The target is a putative thioesterase family protein from bacteria.

Target sequence: MNQNTAMETRMMQIVFPNQVNHVGTLFGGHALEWMDMAASIAATRFTRSTVVTVASDKIEFKVPVKVGELIDLVAVVERHGKTSLTVDVKMFSEILITGERKLCTEGKFTMVAVDSDMNPIPIIGLQRP

Starting antibody Fv (heavy chain H:, light chain L:, each numbered sequentially): VH: QVQLVQSGAEVKKPGSSVKVSCKASGGITSKGAIHWVRQAPGQGLEYLGYIFMFYGVRNYNEKFKGRVTITADKSTSTAYMELSSLRSEDTAVYYCARTVIDFFGTPSDYWGQGTMVTVSS VL: DVVMTQSPLSLPVTLGQPASISCRSSQSLVDSNGDNRLYWFQQRPGQSPRRLIYKASNRFSGVPDRFSGSGSGTDFTLKISRVEAEDVGVYYCMQSDRDNRTFGQGTKLEIK

Predicted complex (target, then binder):
């Protein structure tokens, strides 16, 4: 439990034709949505609480991603405070036939554990019986 | 830019059902809770319930005992509130709302434009 | 259900003067963390409501400093230090410490 900051959360998806622009490149909005989802999953697994994204303070778009490529999102909880945590998310693409893999996008997401009224709450995973 | 857009006004007969939609767009995705509140003409506010779209977690005001159902479609970022067995006292403007938290944990509040539901014979 | 009682129900105020609205709950709103689960809402004429104050005393983003909340347990107060024309509307308190969230009756603030 105490070593959750070392755990990777991985999400994999294929890029479909309806997710790309007219030249076959993945829309940045879809990429951000998937990265945010990966960050949310990693943060939820770490906190065992509902979390929300409050900021993204560093996102780098390095290379375009084409239709038919495999997206591999790797999210790791980098650090946490009382109610917040920072999740590092890297998005890789892979050409399925060749296995060629490249880092396409990277970003850090600030997440806050919240109750149903959206009040910040202490991260419960740090409290042990 | 966060925006909540609700479906249009409806006129319903007693005993029927109404389903109001609330589409969230802009800003951060659908991870926050969507709350539902109503206001009868000339009256105060009344809470209906909420849903966390991302988690599927929901809660209802017990006053409505099985008449209210709150659902979501994550693919369209849309929440729904369905109220069944409609009565004349269910005539009201129905609002959806969500809170977005900034980097420092400070909440911002966003509301839909409201949906008038009129229940008449 | 937790009953929320506001006073006054109508509050005429001269521009630039302070305003004070009281809210009383039928049960304590203090949660296990010591926080008061009390919210203040504002609804300007013809507009959707919005939240002003959470946990009795904390402002939502974009809410002017002239709005302040205080109180604990069962007795709560919303104050506006200097009423402006844009503050006209109806103000509601709401409790969220129970499964059934409930509002007060509302207080209509008007300019004299």

Every structure and every effect on binding described here comes from computation, not from experiment.

The first variant changes H:phenylalanine 52 to methionine, H:tyrosine 55 to arginine and L:tyrosine 39 to proline, and it greatly underperforms the starting template in silico. In the template, H:Phe52 rests on target Thr50 and Val114 through Ser116, H:Tyr55 hydrogen-bonds to target Thr44 and the Val51 backbone, and L:Tyr39 to target Asn119. The variant cannot be placed reliably, perhaps because three contacting rings disappear together.

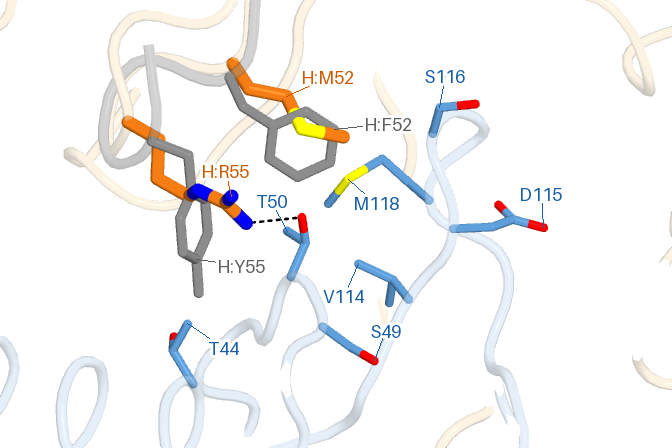
H:phenylalanine 52 to methionine and H:tyrosine 55 to arginine near target Thr44 and Thr50, with old side chains gray, new ones orange and target residues blue. Each close-up shows one of several predicted models, with close polar atoms joined by dashes; some don't hold up in repeat predictions, and the text doesn't count them.

Mutating H:isoleucine 28 to valine and H:tyrosine 50 to proline yields a variant that underperforms. H:Ile28 only grazes the target, whereas H:Tyr50 lies against target Ser116. The new pose is uncertain, but proline removes that ring and may distort the backbone.

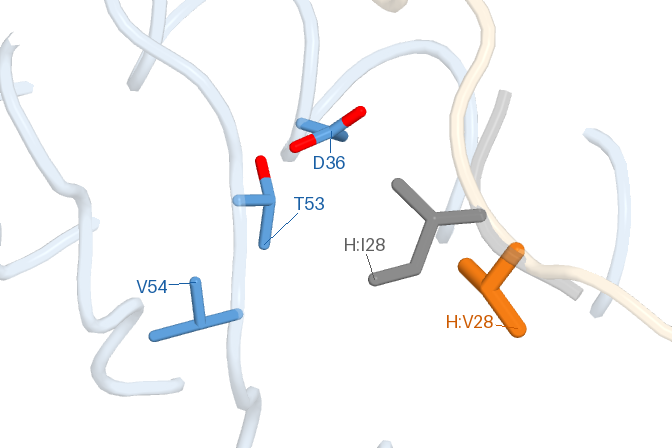
H:isoleucine 28 to valine, beside target Asp36 and Thr53.

With H:threonine 29 to isoleucine, H:tyrosine 50 to glutamate and L:tyrosine 54 to arginine, the design underperforms. Of the original residues, only H:Tyr50 makes a substantial contact, with target Ser116. Its loss is a plausible cause, though no dependable structure confirms this.

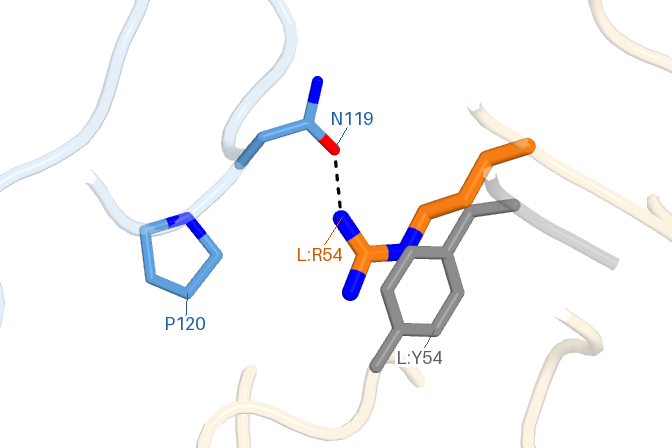
L:tyrosine 54 to arginine, near target Asn119 and Pro120.

A variant carrying H:tyrosine 55 to histidine, H:threonine 99 to phenylalanine and H:isoleucine 101 to phenylalanine underperforms by a wide margin. In the template's third heavy loop, H:Thr99 and H:Ile101 both touch target Met118. The new contacts are unresolved, but two added rings may crowd this patch, and histidine may not reach the partners of H:Tyr55.

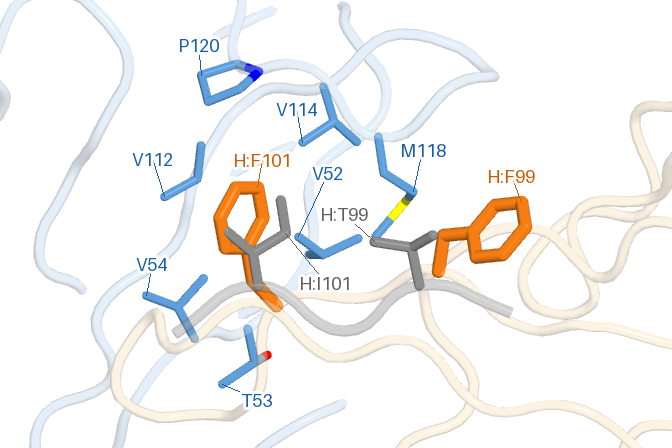
H:threonine 99 and H:isoleucine 101, each to phenylalanine, overlaid on the template's pose near target Val52, Val54 and Met118.

Changing H:phenylalanine 52 to glycine, H:phenylalanine 54 to leucine and H:glycine 105 to leucine makes the design underperform in silico. H:Phe54 normally covers Met37 and Ser40 on a target helix, while H:Gly105 has no stable partner. Removing two neighboring rings probably sacrifices buried surface, although the resulting geometry is unclear.

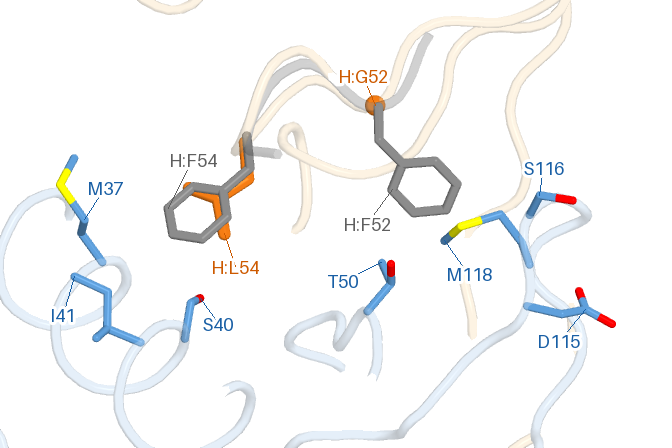
H:phenylalanine 52 to glycine and H:phenylalanine 54 to leucine, with target Met37, Ser40 and Thr50.

Together, L:arginine 37 to glutamine and L:arginine 101 to glycine underperform severely. Both arginines form salt bridges with target Asp117, and L:Arg37 also pairs with target Asp115. No trustworthy pose emerges, and neutral replacements presumably leave this acidic loop short of countercharge.

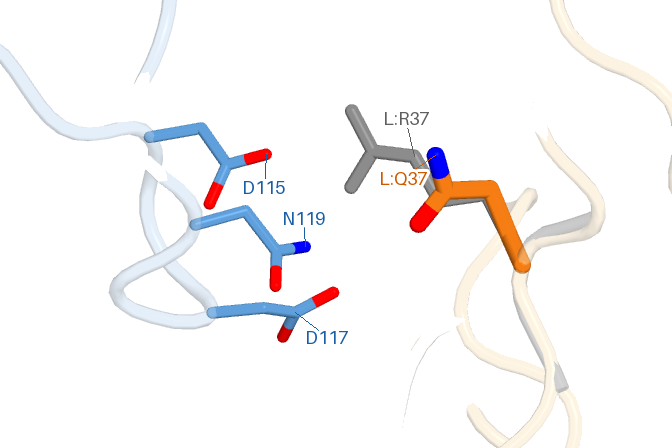
L:arginine 37 to glutamine, overlaid on the template's pose beside target Asp115 and Asp117.

Pairing H:phenylalanine 52 to glutamine with L:arginine 37 to glutamine produces a variant that greatly underperforms. The original residues both meet target Asp115, one through packing and the other through charge. Glutamine offers neither an aromatic face nor a charge, which may explain why the model finds no convincing arrangement.

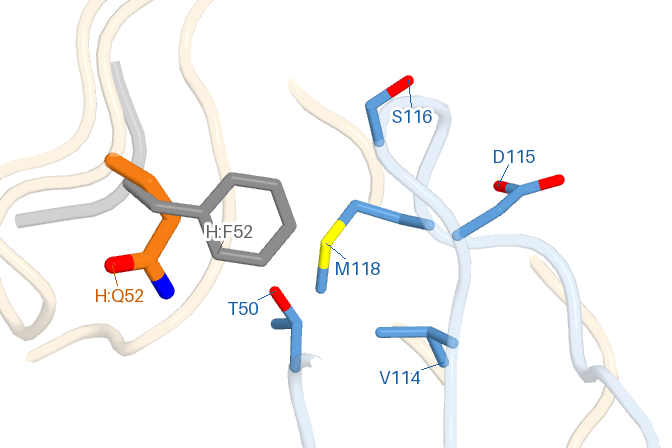
H:phenylalanine 52 to glutamine, among target Thr50, Val114 and Asp115.

The combination of H:lysine 31 to histidine, H:isoleucine 101 to leucine and L:phenylalanine 60 to tyrosine greatly outperforms in silico and becomes the template. H:Lys31 forms a salt bridge with target Asp36, touches Ser40 and hydrogen-bonds to Thr53. H:His31 instead hydrogen-bonds to target Asp36 and Ser40 and leans on Val52, so a compact polar ring may suit this partly polar, partly hydrophobic surface. H:Leu101 keeps the contact with target Met118 but gives up those with Val52 and Val54, and neither residue at L:60 holds a lasting contact. No single mutation can be given the credit.

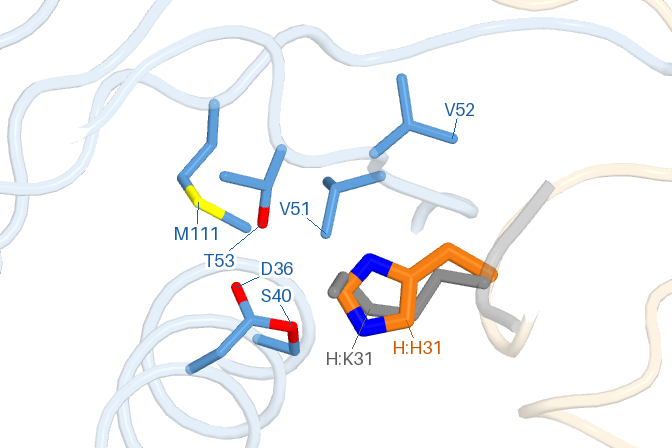
H:lysine 31 to histidine, with target Asp36, Ser40 and Val52.

On this template, H:phenylalanine 54 to isoleucine with L:arginine 101 to lysine underperforms heavily. H:Phe54 lies on target Met37 and Ser40, while L:Arg101 engages both target Ser116 and Asp117. The variant's placement is doubtful, but hydrophobicity and charge are preserved, suggesting that ring shape, arginine's multiple hydrogen-bond donors, or both matter.

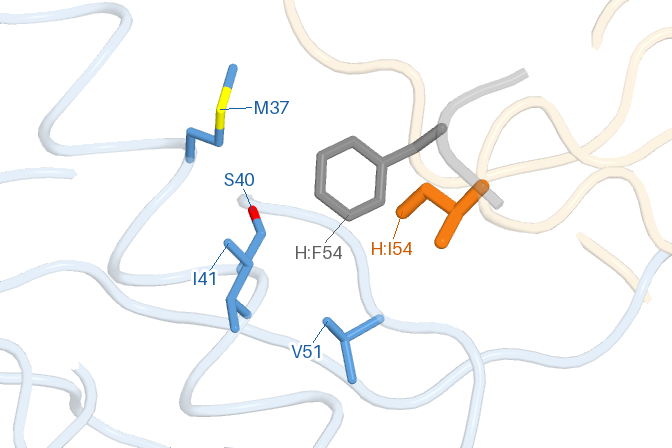
H:phenylalanine 54 to isoleucine, overlaid on the template's pose near target Met37 and Ser40.

Introducing H:phenylalanine 52 to arginine, H:threonine 99 to isoleucine and H:aspartate 102 to tyrosine leads to large underperformance. H:Phe52 and H:Thr99 sit against target Val114 and Met118 respectively, whereas H:Asp102 merely brushes target Val54. Burying a charge in place of the ring could be costly, though there is no reliable complex to inspect.

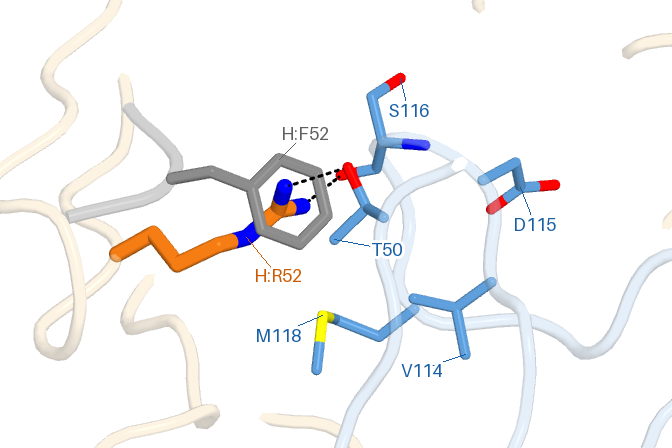
H:phenylalanine 52 to arginine, near target Thr50, Val114 and Ser116.

The variant with H:phenylalanine 54 to glycine and L:arginine 37 to phenylalanine underperforms badly. Its orientation is unsettled, but glycine has no side chain to cover target Met37, and phenylalanine cannot form salt bridges with target Asp115 and Asp117. Either loss could contribute.

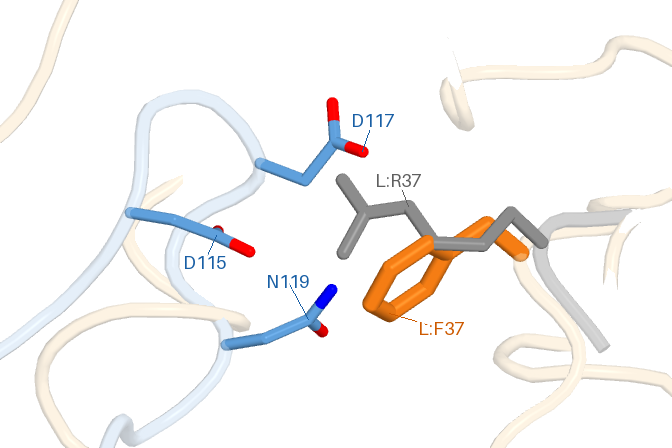
L:arginine 37 to phenylalanine, overlaid on the template's pose beside target Asp115 and Asp117.

When H:phenylalanine 52 to glycine and H:phenylalanine 54 to leucine are joined by H:tyrosine 55 to phenylalanine, the design greatly underperforms. Besides two packing rings, it loses the tyrosine hydroxyl, the likely source of the hydrogen bonds to target Thr44 and Val51. The replacements' own contacts cannot be assigned.

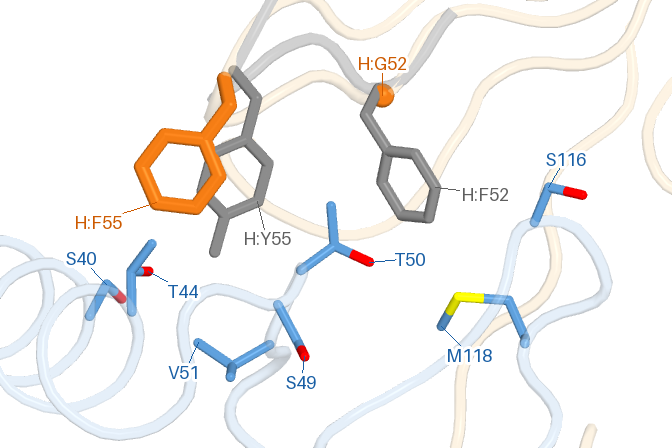
H:tyrosine 55 to phenylalanine and H:phenylalanine 52 to glycine, overlaid on the template's pose near target Thr44, Thr50 and Val51.

Mutating H:arginine 58 to threonine and L:asparagine 33 to tyrosine gives a variant that outperforms the template and replaces it. Neither original residue engages the target consistently, nor does H:Thr58. L:Tyr33, however, settles against target Ile121 and Pro122. Aromatic rings pack well on proline and aliphatic side chains, making this the likelier source of the gain, although the mutations are not tested separately.

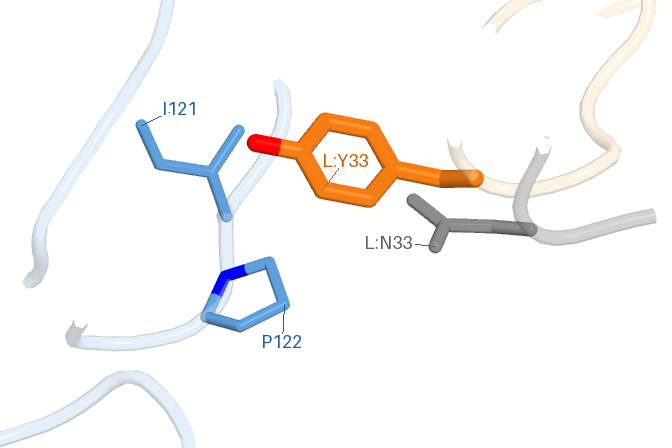
L:asparagine 33 to tyrosine, with target Ile121 and Pro122.

H:glycine 32 to serine combined with H:phenylalanine 52 to leucine underperforms the new template by a large margin. H:Leu52 only skims target Thr50, losing the ring's contacts with Val114 through Ser116, and H:Ser32 lacks glycine's faint touch on target Val52 and Met118. Elsewhere, H:His35 loses its hydrogen bond to the target Ser116 backbone, L:Lys55 leaves target Asn119, and H:Leu101 shifts from target Met118 to Val112. New contacts from H:His31 to target Thr53 and from H:Ala33 to target Met118 apparently fail to compensate.

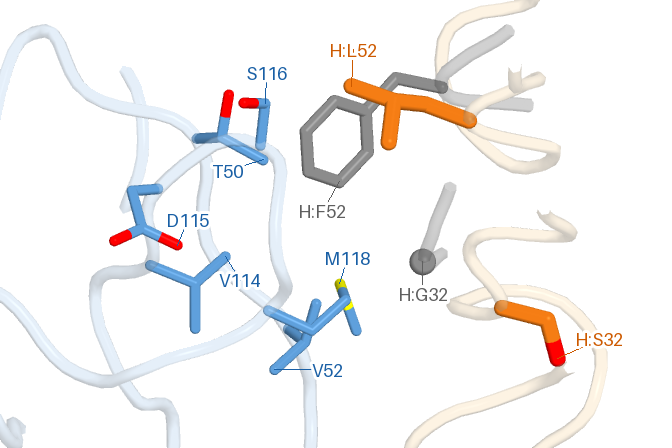
H:phenylalanine 52 to leucine and H:glycine 32 to serine, near target Thr50, Val52 and Ser116.

With H:glycine 32 to serine and H:valine 100 to isoleucine, the variant underperforms in silico. Glycine's light contact again disappears, and neither residue at H:100 has a steady target partner. H:His31 gains contacts with target Thr53, and H:Phe52 with target Met118, so the contacts do not readily explain the decline.

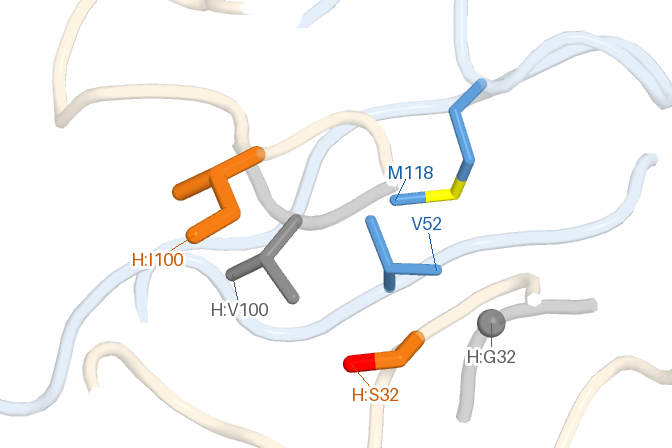
H:glycine 32 to serine and H:valine 100 to isoleucine, with target Val52 and Met118.

The best design overall carries H:His31, H:Thr58, H:Leu101, L:Tyr33 and L:Tyr60. It greatly outperforms the starting antibody in silico, and its interface is predicted with moderate confidence.

Final sequence: VH: QVQLVQSGAEVKKPGSSVKVSCKASGGITSHGAIHWVRQAPGQGLEYLGYIFMFYGVTNYNEKFKGRVTITADKSTSTAYMELSSLRSEDTAVYYCARTVLDFFGTPSDYWGQGTMVTVSS VL: DVVMTQSPLSLPVTLGQPASISCRSSQSLVDSYGDNRLYWFQQRPGQSPRRLIYKASNRYSGVPDRFSGSGSGTDFTLKISRVEAEDVGVYYCMQSDRDNRTFGQGTKLEIK

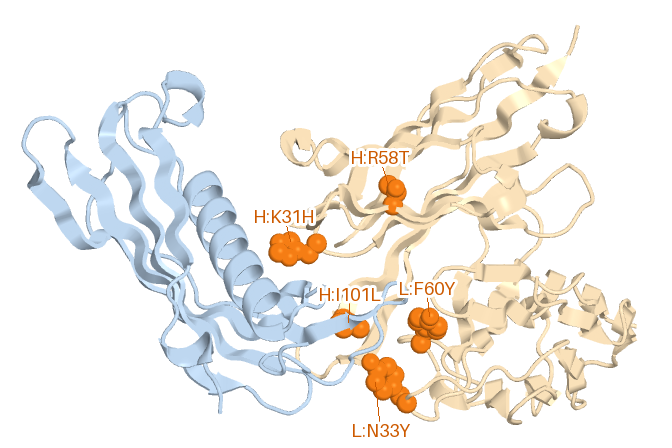
The whole final complex, with the target pale blue, the binder pale orange and side chains that differ from the start as orange spheres.

For this target, the predictions favor an aromatic cluster beside a charged, hydrogen-bonded network. H:Phe52 spans target Thr50 and Val114 through Ser116, H:Phe54 covers target Met37 and Ser40, and H:Tyr55 bonds to target Thr44 and Val51. L:Arg37 and L:Arg101 complement the target's acidic Asp115 and Asp117, supported by hydrogen bonds from H:His35, L:Tyr39 and L:Ser96 and by packing from H:Tyr50.

Around this core, they favor modest side chains such as H:Thr99 and H:Leu101 against target Met118, and tyrosine at L:33 over target Ile121 and Pro122. H:His31 accompanies the largest predicted gain, but its role is uncertain: in the final model it is H:Thr29 that bonds to target Asp36, with H:Ile28 on target Leu32. The predictions argue against stripping the aromatic cluster, replacing the two arginines, crowding target Met118 or putting serine in place of H:Gly32, though each of these cautions rests on mutations made in combination.